The target is the Cyanovirin-N domain-containing protein from Scleroderma citrinum Foug A.

Target sequence: MHLFSTSVSLILAALSTLAANLAFTGGCQYTSLSGSVLYATCQRTDGSNVSTSIDLNQCVANTNGNLFCSQNGNYSATCSGCGLSANAGYLVCTCNDYNQAGQSASIELDQCLTNSDGNLTC

Starting nanobody, numbered sequentially along the chain: QVQLQESGGGLVQPGGSLRLSCIASGRTSSLNNMGWFRQVPGKERTFVSGIRLSSGRTYYVNSVKGRFTISRDRAKNTVYLQMNSLKPEDTAVYYCAALNLALAELYWGQGTQVTVSS

Computed backbone of the complex, before any changes:
């Protein structure tokens, strides 16, 4: 399922300098989700932009059908149907609660992730 | 389509303050970022400050950090730029901008003049 990430990456590469400045200055723009791996373009401290990724299992957990920021939370073991919101700001999934019933869940990615010199970290 | 309308520019003495406003209308739900650019006649438009609409995370160029603050009112689809400790080199036309990343579209307002002089 690589079509999402390829299309978004091409659009980001075609942005004007002004659009890129608005999109990336000092931070990251999230572009696609493949499985649990989040792809993004981030600005390094020297002002250059770099494509990067992070496995959100390192950063997000499901507790009782709700998503939280948590080191090595392994959310994808109990969540399915995951994707990015239309503005790419949220991870959106169906996650099992304690009764194994699926609940709609989302989390704002900026709450969990930090740009460390062009690399996503949590 | 997205329409942007700026207000709040004017003439101010060095050390003074102004607050710029930008109201967005139209298809605003798919916008990723909004922000401010400025342009001095004969020079390129340059980035000043931005805000990610999903999280409220803010960004600034170094020359305005500590003096300018970008903020938003989600209910009014409005972004603000509070400009404090203004210097003559801040004199420019300030443009509001909004980005729809999926369509690679950057929308602009008409601009508002800020003049800092004694």
């Amino acid at each position: 399922m690589h079509l999402f990430s390829t299309s978004v990456s091409l659009i980001l590469a075609a942005l004007s300098t002004l659009a890129a400045n608005l999109a990336f200055t000092g931070g990251c723009q999230y572009t696609s989700l493949s499985g649990s791996v989040l792809y993004a373009t981030c600005q390094r401290t020297d002002g250059s932009n770099v494509s990067t990724s992070i496995d959100l299992n390192q950063c997000v957990a499901n507790t009782n059908g709700n998503l939280f920021c948590s080191q090595n939370g392994n959310y994808s073991a109990t969540c399915s149907g995951c994707g990015l919101s239309a503005n790419a700001g949220y991870l959106v999934c169906t996650c099992n609660d304690y009764n194994q019933a699926g609940q709609s869940a989302s989390i704002e990615l900026d709450q969990c992730l930090t740009n460390s010199d062009g690399n996503l970290t949590c | 389509q997205v329409q942007l309308q700026e207000s709040g520019g004017g003439l101010v003495q060095p050390g003074g303050s102004l607050r710029l406003s930008c109201i967005a209308s139209g298809r605003t739900s798919s916008l990723n970022n909004m922000g401010w650019f400025r342009q001095v006649p004969g020079k390129e438009r340059t980035f000043v400050s931005g805000i990610r609409l999903s999280s409220g995370r803010t960004y600034y160029v170094n020359s305005v950090k500590g003096r300018f603050t970008i903020s938003r009112d989600r209910a009014k689809n409005t972004v603000y730029l509070q400009m404090n400790s203004l210097k003559p080199e801040d004199t420019a036309v300030y443009y509001c901008a909004a980005l729809n990343l999926a369509l690679a579209e950057l929308y602009w307002g008409q601009g508002t003049q800020v003049t800092v002089s004694s």

All structures and binding changes described here are computed predictions, not laboratory measurements.

What happens when the nanobody takes N32Y/L99I, in CDR1 and CDR3? Predicted affinity decreases, and the starting design stays. Binder N32 originally grazes target N87, while binder L99 rests against target helix residues L22 and A23. The candidate cannot be placed reliably, so neither the larger ring nor the altered branching can be singled out.

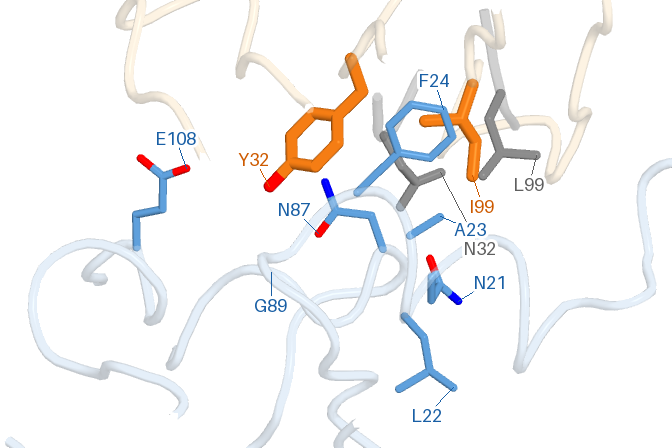
N32Y/L99I near target L22, A23 and N87, with old side chains gray, new ones orange and target residues blue. Dashes in these pictures mark polar contacts in a single prediction; the text counts only contacts that most of the models share.

How does S55K, in CDR2, fare? The modelled interaction gets weaker. The serine lies against target E108 and D110 and hydrogen-bonds to both, reaching E108 through its own backbone. Lysine would complement their charge, but no dependable pose emerges. A small polar side chain may simply fit better here.

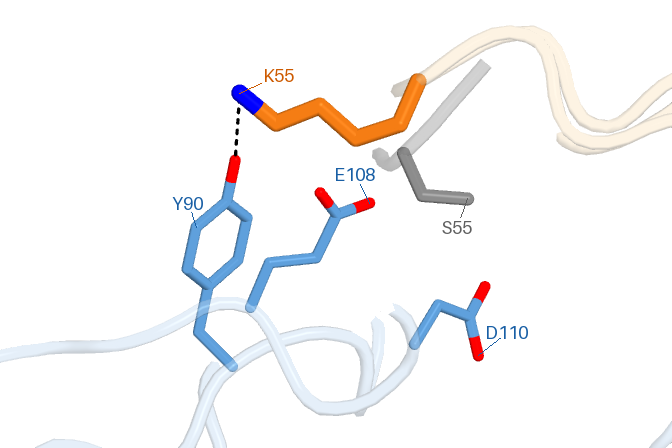
S55K beside target Y90, E108 and D110.

What about a lysine in CDR1, with S29K? Predicted affinity increases, making this the best design so far. The serine has no steady contact, and the lysine only brushes target A86 and N87. Binder N32 and N33, however, gain hydrogen bonds to target Q29, suggesting an indirect benefit through the way the loop sits.

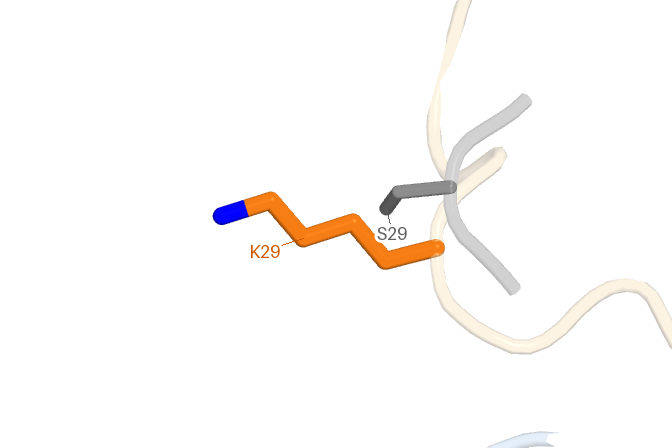
S29K, with no target residue close enough to be drawn.

With K29 carried forward, what does the neighbouring S30M do? Its predicted effect is negative. Serine lightly touches target A86 and N87, whereas methionine skims only A86. The hydrogen bonds from binder N32 and N33 to target Q29 disappear, which may explain the setback.

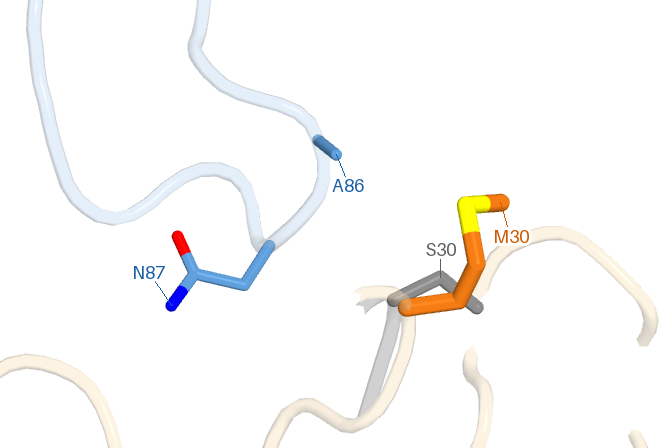
S30M near target A86 and N87.

How does the interface respond to N32D/L106E, acids in CDR1 and CDR3? The modelled interaction gets much weaker. Binder N32 hydrogen-bonds to target Q29 and the backbone of target N87, and binder L106 leans on target L18 and A19. The candidate has no trustworthy pose, but losing an amide donor or bringing charge to a hydrophobic helix could each be costly.

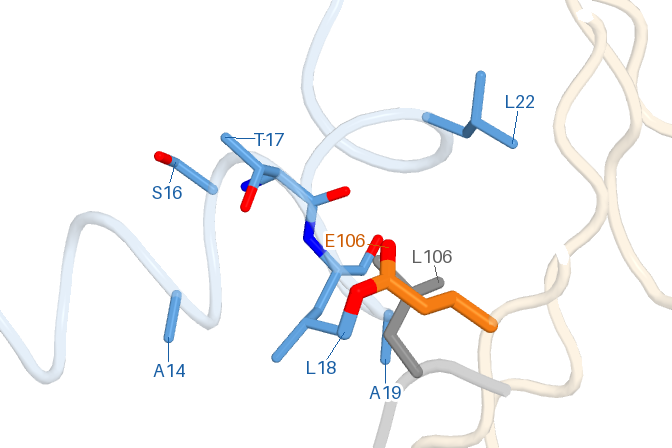
L106E beside target L18, A19 and L22.

What follows from the modest changes S30A/S55T? Predicted affinity decreases. Binder S30 only skims target A86 and N87, while binder S55 hydrogen-bonds to target E108 and D110. Threonine keeps the hydroxyl and adds a methyl group that might crowd this spot, but without a reliable structure or separate tests the cause stays open.

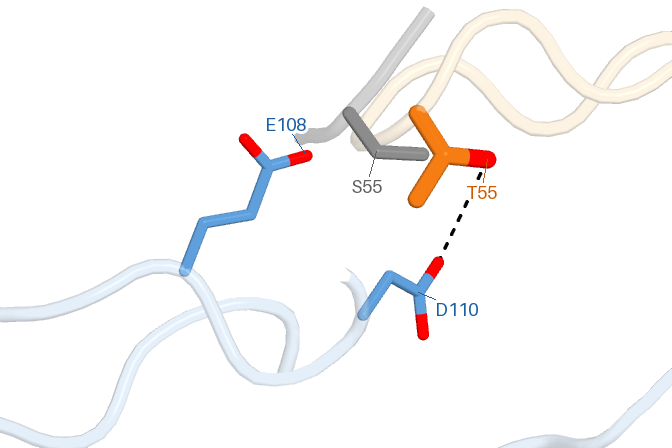
S55T beside target E108 and D110.

What does A97V do at the base of CDR3? The predicted effect is strongly negative. Alanine just reaches target L22, and the valine candidate cannot be positioned with confidence. The extra bulk may be hard to accommodate in this particular design, though the contacts do not explain so large a loss.

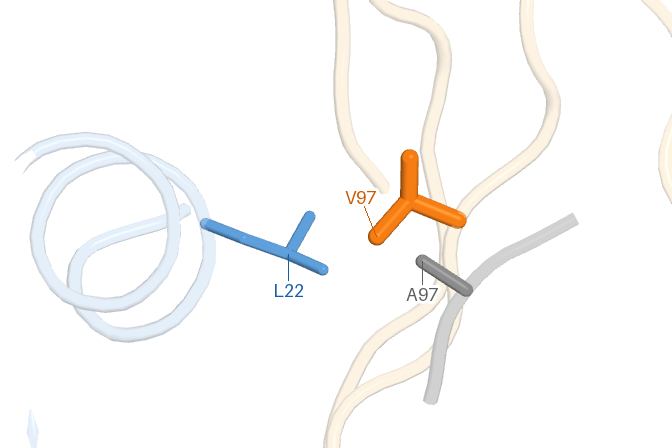
A97V next to target L22.

And R57K/A102I, spanning CDR2 and CDR3? The modelled interaction gets weaker. Binder R57 forms a salt bridge with target D110 and hydrogen-bonds to its backbone, while binder A102 grazes target I11. Lysine keeps the charge but lacks arginine's broad hydrogen-bonding head. That could matter, as could the larger isoleucine, but the new contacts are uncertain.

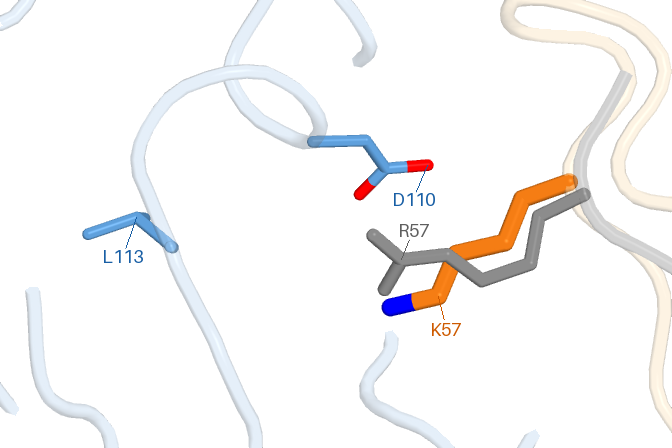
R57K near target D110 and L113.

What if G35R/R52M adds an arginine to CDR1 and removes one from CDR2? Predicted affinity decreases sharply. Binder G35 is at the edge of contact with target L22. Binder R52 pairs with target D110 and hydrogen-bonds to target Q29 and the backbone of target C28. No credible pose results; crowding at the glycine site and loss of those polar links are both plausible causes.

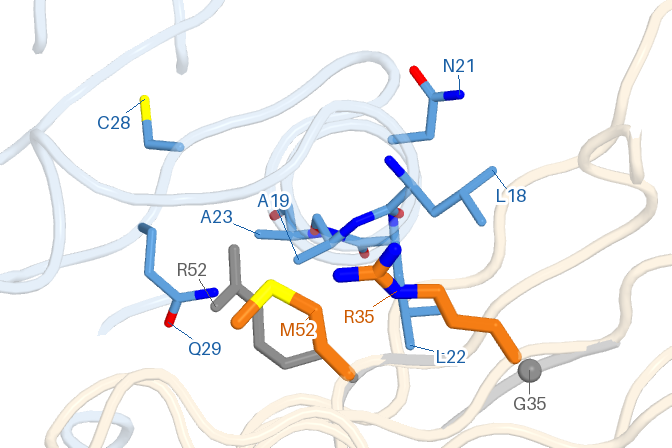
G35R/R52M laid onto the earlier design's pose, near target L22, C28 and Q29.

How does the CDR3 substitution L101S turn out? The modelled interaction gets far weaker, so the S29K design remains the best so far. Leucine nestles against target L12, L15 and Q29. The serine's placement is unresolved, but this design probably depends on hydrophobic contact that a small hydroxyl side chain cannot supply.

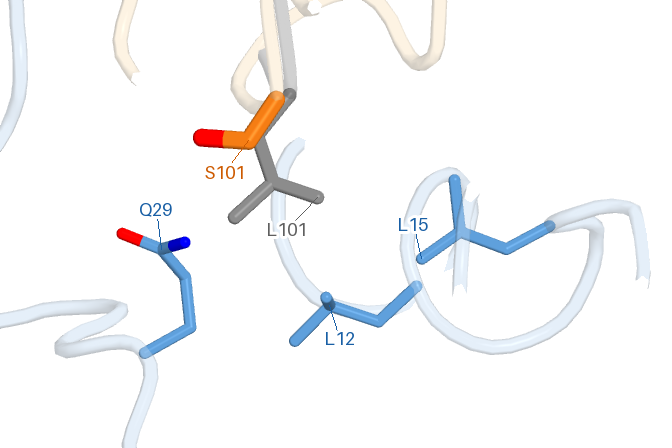
L101S laid onto the earlier design's pose, near target L12, L15 and Q29.

What comes of S30M/Y59S, in CDR1 and CDR2? Predicted affinity increases greatly, and both substitutions are carried forward. Tyrosine lies against target T25 and G26, whereas serine keeps contact with T25 and hydrogen-bonds to it. Binder N33 and R57 gain hydrogen bonds to the target backbone at A23 and G26, respectively, although the CDR1 bonds to target Q29 are lost. Methionine only brushes target A86 and N87. Since S30M alone is unfavorable in the same design, the gain points to Y59S, perhaps because removing the ring lets its neighbours approach the target backbone.

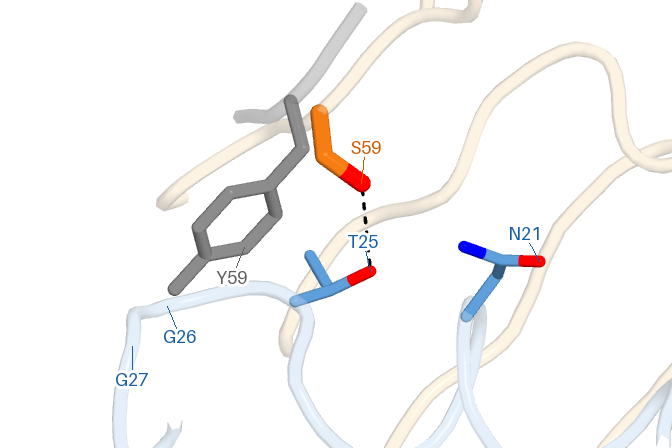
Y59S beside target T25, G26 and G27.

In this new setting, what does N32Y do alone? Its predicted effect is strongly negative. Asparagine touches target Q29 and bonds to the backbone of target N87. Tyrosine spreads across target Q29, N87 and A88 and bonds to the backbone of target Y30 instead. Meanwhile, binder S54 and S59 lose hydrogen bonds to target Y90 and T25, respectively. The broader local contact seems to come at CDR2's expense.

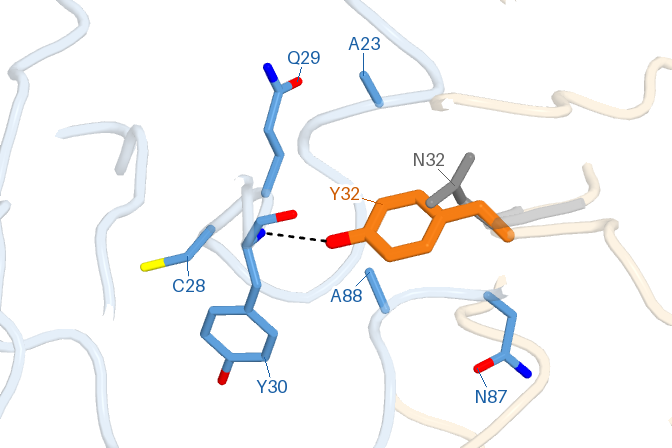
N32Y among target Q29, Y30, N87 and A88.

What happens when CDR3 takes L101S/A104V? The modelled interaction gets stronger, giving a new best design so far. Binder position 101 gives up target V8, I11, L12 and Q29 and instead hydrogen-bonds to the target backbone at A86 and N87. Where binder A104 meets only target I11, valine covers both I11 and L12. Valine may take over the hydrophobic role and free serine for polar contacts, but neither substitution is tested alone in this background.

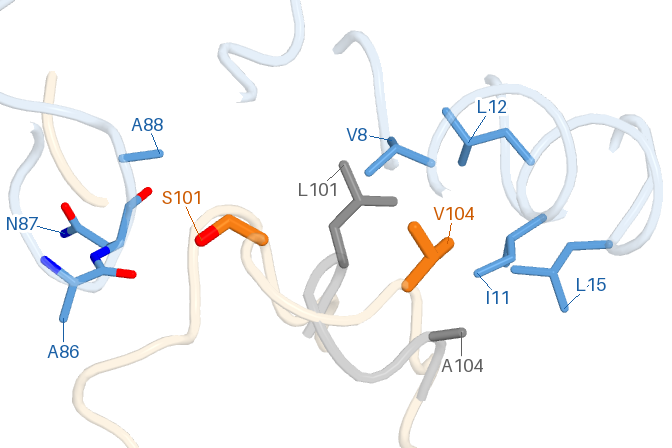
L101S/A104V near target I11, L12, A86 and N87.

Building on that design, how do the two valines of R57V/A97V fare? Predicted affinity decreases steeply. Binder R57 hydrogen-bonds to the target backbone at G26 and D110, while its replacement merely rests against G26. Binder V97 makes fuller contact with target L22 than alanine does. Elsewhere, binder S54 and R74 lose hydrogen bonds to target Y90, and binder S55 loses its bond to target D110, suggesting a wider loosening of the polar network.

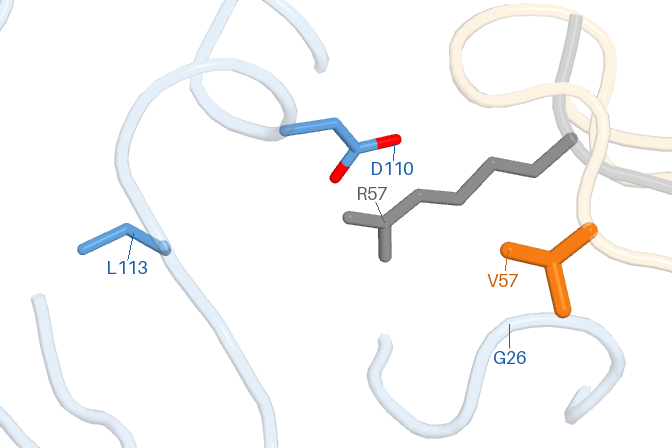
R57V near target G26, D110 and L113.

What is the effect of N33L/G35S within CDR1? The modelled interaction gets much weaker. Binder N33 hydrogen-bonds to the target backbone at L22, A23 and T25, which a leucine side chain cannot do. Serine also adds bulk where glycine just meets target L22. Either could contribute, and the candidate yields no reliable arrangement to inspect.

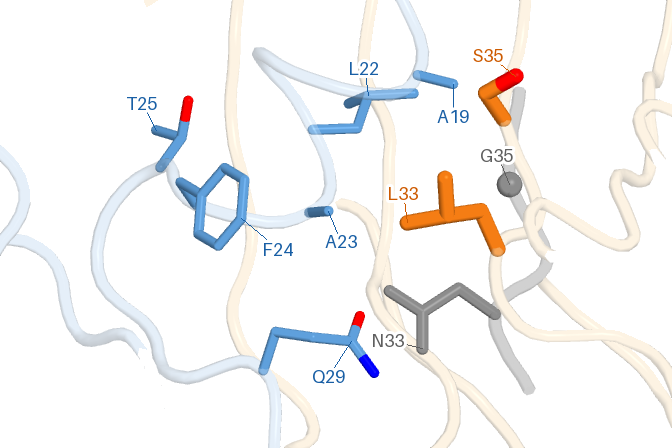
N33L/G35S beside target L22, A23 and T25.

Where does M34W/R57D, in CDR1 and CDR2, lead? The predicted effect is strongly negative. Tryptophan, like methionine, hardly reaches target L22. Aspartate still touches target G26 but loses arginine's bonds to the target backbone. The binder shifts, and its framework residue F47 leaves target L22. Repulsion from target D110 is plausible, though the bulky tryptophan may share responsibility.

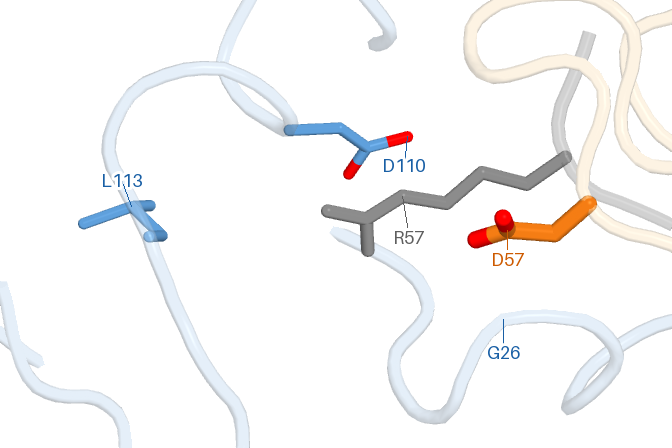
R57D near target G26, D110 and L113.

What does A97V do by itself in the best design so far? Predicted affinity is essentially unchanged, and alanine stays. Valine turns a glancing contact with target L22 into a fuller one, with no evident benefit. Its earlier penalty therefore seems to depend on the surrounding design, and the loss with R57V/A97V points mainly to R57V.

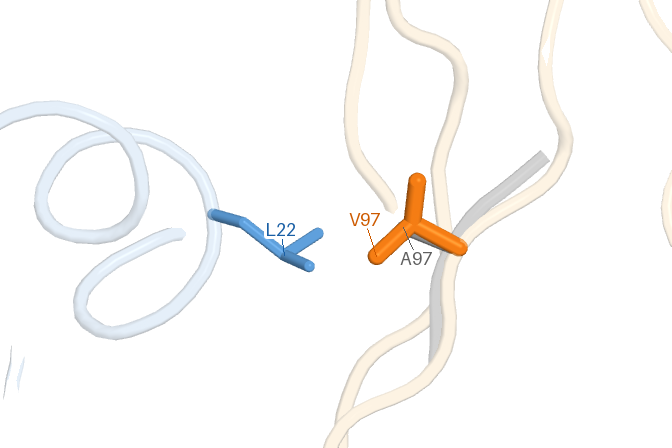
A97V beside target L22.

How about larger side chains in CDR2 and CDR3, with S54R/S101L? The modelled interaction gets far weaker. Binder S54 hydrogen-bonds to target E108 and, through its backbone, to target Y90; arginine only grazes these and target N87. Leucine touches target Q29 but gives up serine's bonds to the target backbone at A86 and N87. The pose shifts, and a new salt bridge between binder R57 and target D110 apparently cannot compensate.

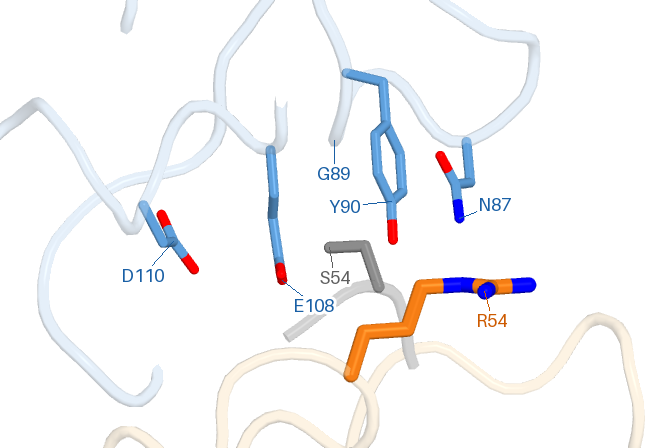
S54R near target N87, Y90 and E108.

What does R52W/S101R do in the same two loops? Predicted affinity decreases greatly, and the candidate is set aside. Tryptophan cannot reproduce binder R52's salt bridge with target D110, and a long arginine may not fit where binder S101 bonds to the target backbone at A86 and N87. With no dependable pose, both explanations remain tentative.

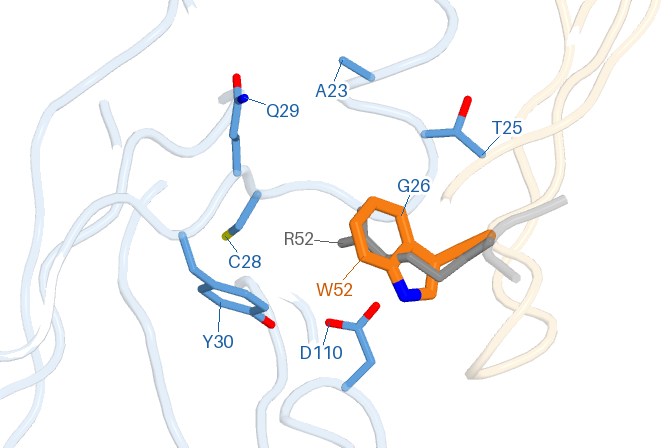
R52W near target G26, C28 and D110.

The best design overall carries S29K/S30M/Y59S/L101S/A104V. Its interface is modelled with confidence, and its predicted interaction is much stronger than that of the starting nanobody.

Final sequence: QVQLQESGGGLVQPGGSLRLSCIASGRTKMLNNMGWFRQVPGKERTFVSGIRLSSGRTSYVNSVKGRFTISRDRAKNTVYLQMNSLKPEDTAVYYCAALNSALVELYWGQGTQVTVSS

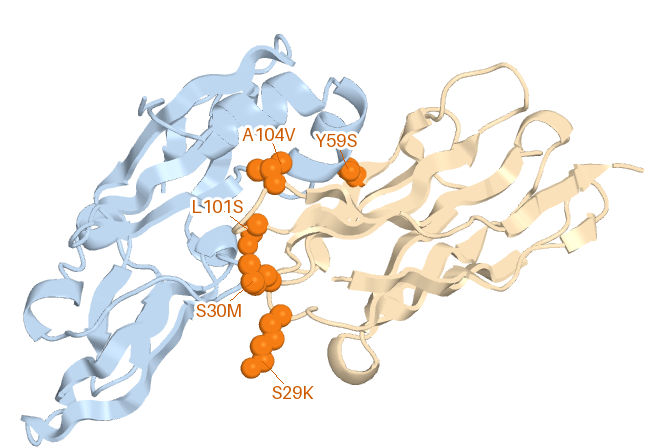
The whole final complex, with the target pale blue, the binder pale orange and the side chains that differ from the start as orange spheres.

What, then, does this target want from a binder? Along its helical surface, the predictions favor hydrophobic cover: binder V104 on target I11 and L12, binder L99 on target A23, and the binder's framework aromatics F37, F47 and W108 around target L18 and L22. Around target D110, they favor arginines at binder positions 52 and 57, which also hydrogen-bond to the target backbone. Small serines at binder positions 54 and 55 suit target Y90, E108 and D110.

Elsewhere, the predictions favor compact hydrogen-bonding side chains: binder N32 at target Q29, binder N33 along the target backbone near L22, and binder S59 at target T25. Binder S101 suits the target backbone at A86 and N87, but is favored only in a design that also has M30, S59 and V104. Lysine at binder position 29 appears to help indirectly.

The predictions disfavor candidates that replace those CDR2 arginines, enlarge binder positions 32, 35, 54 or 55, or bring acids near target D110 or the hydrophobic helix, although much of that evidence comes from paired substitutions.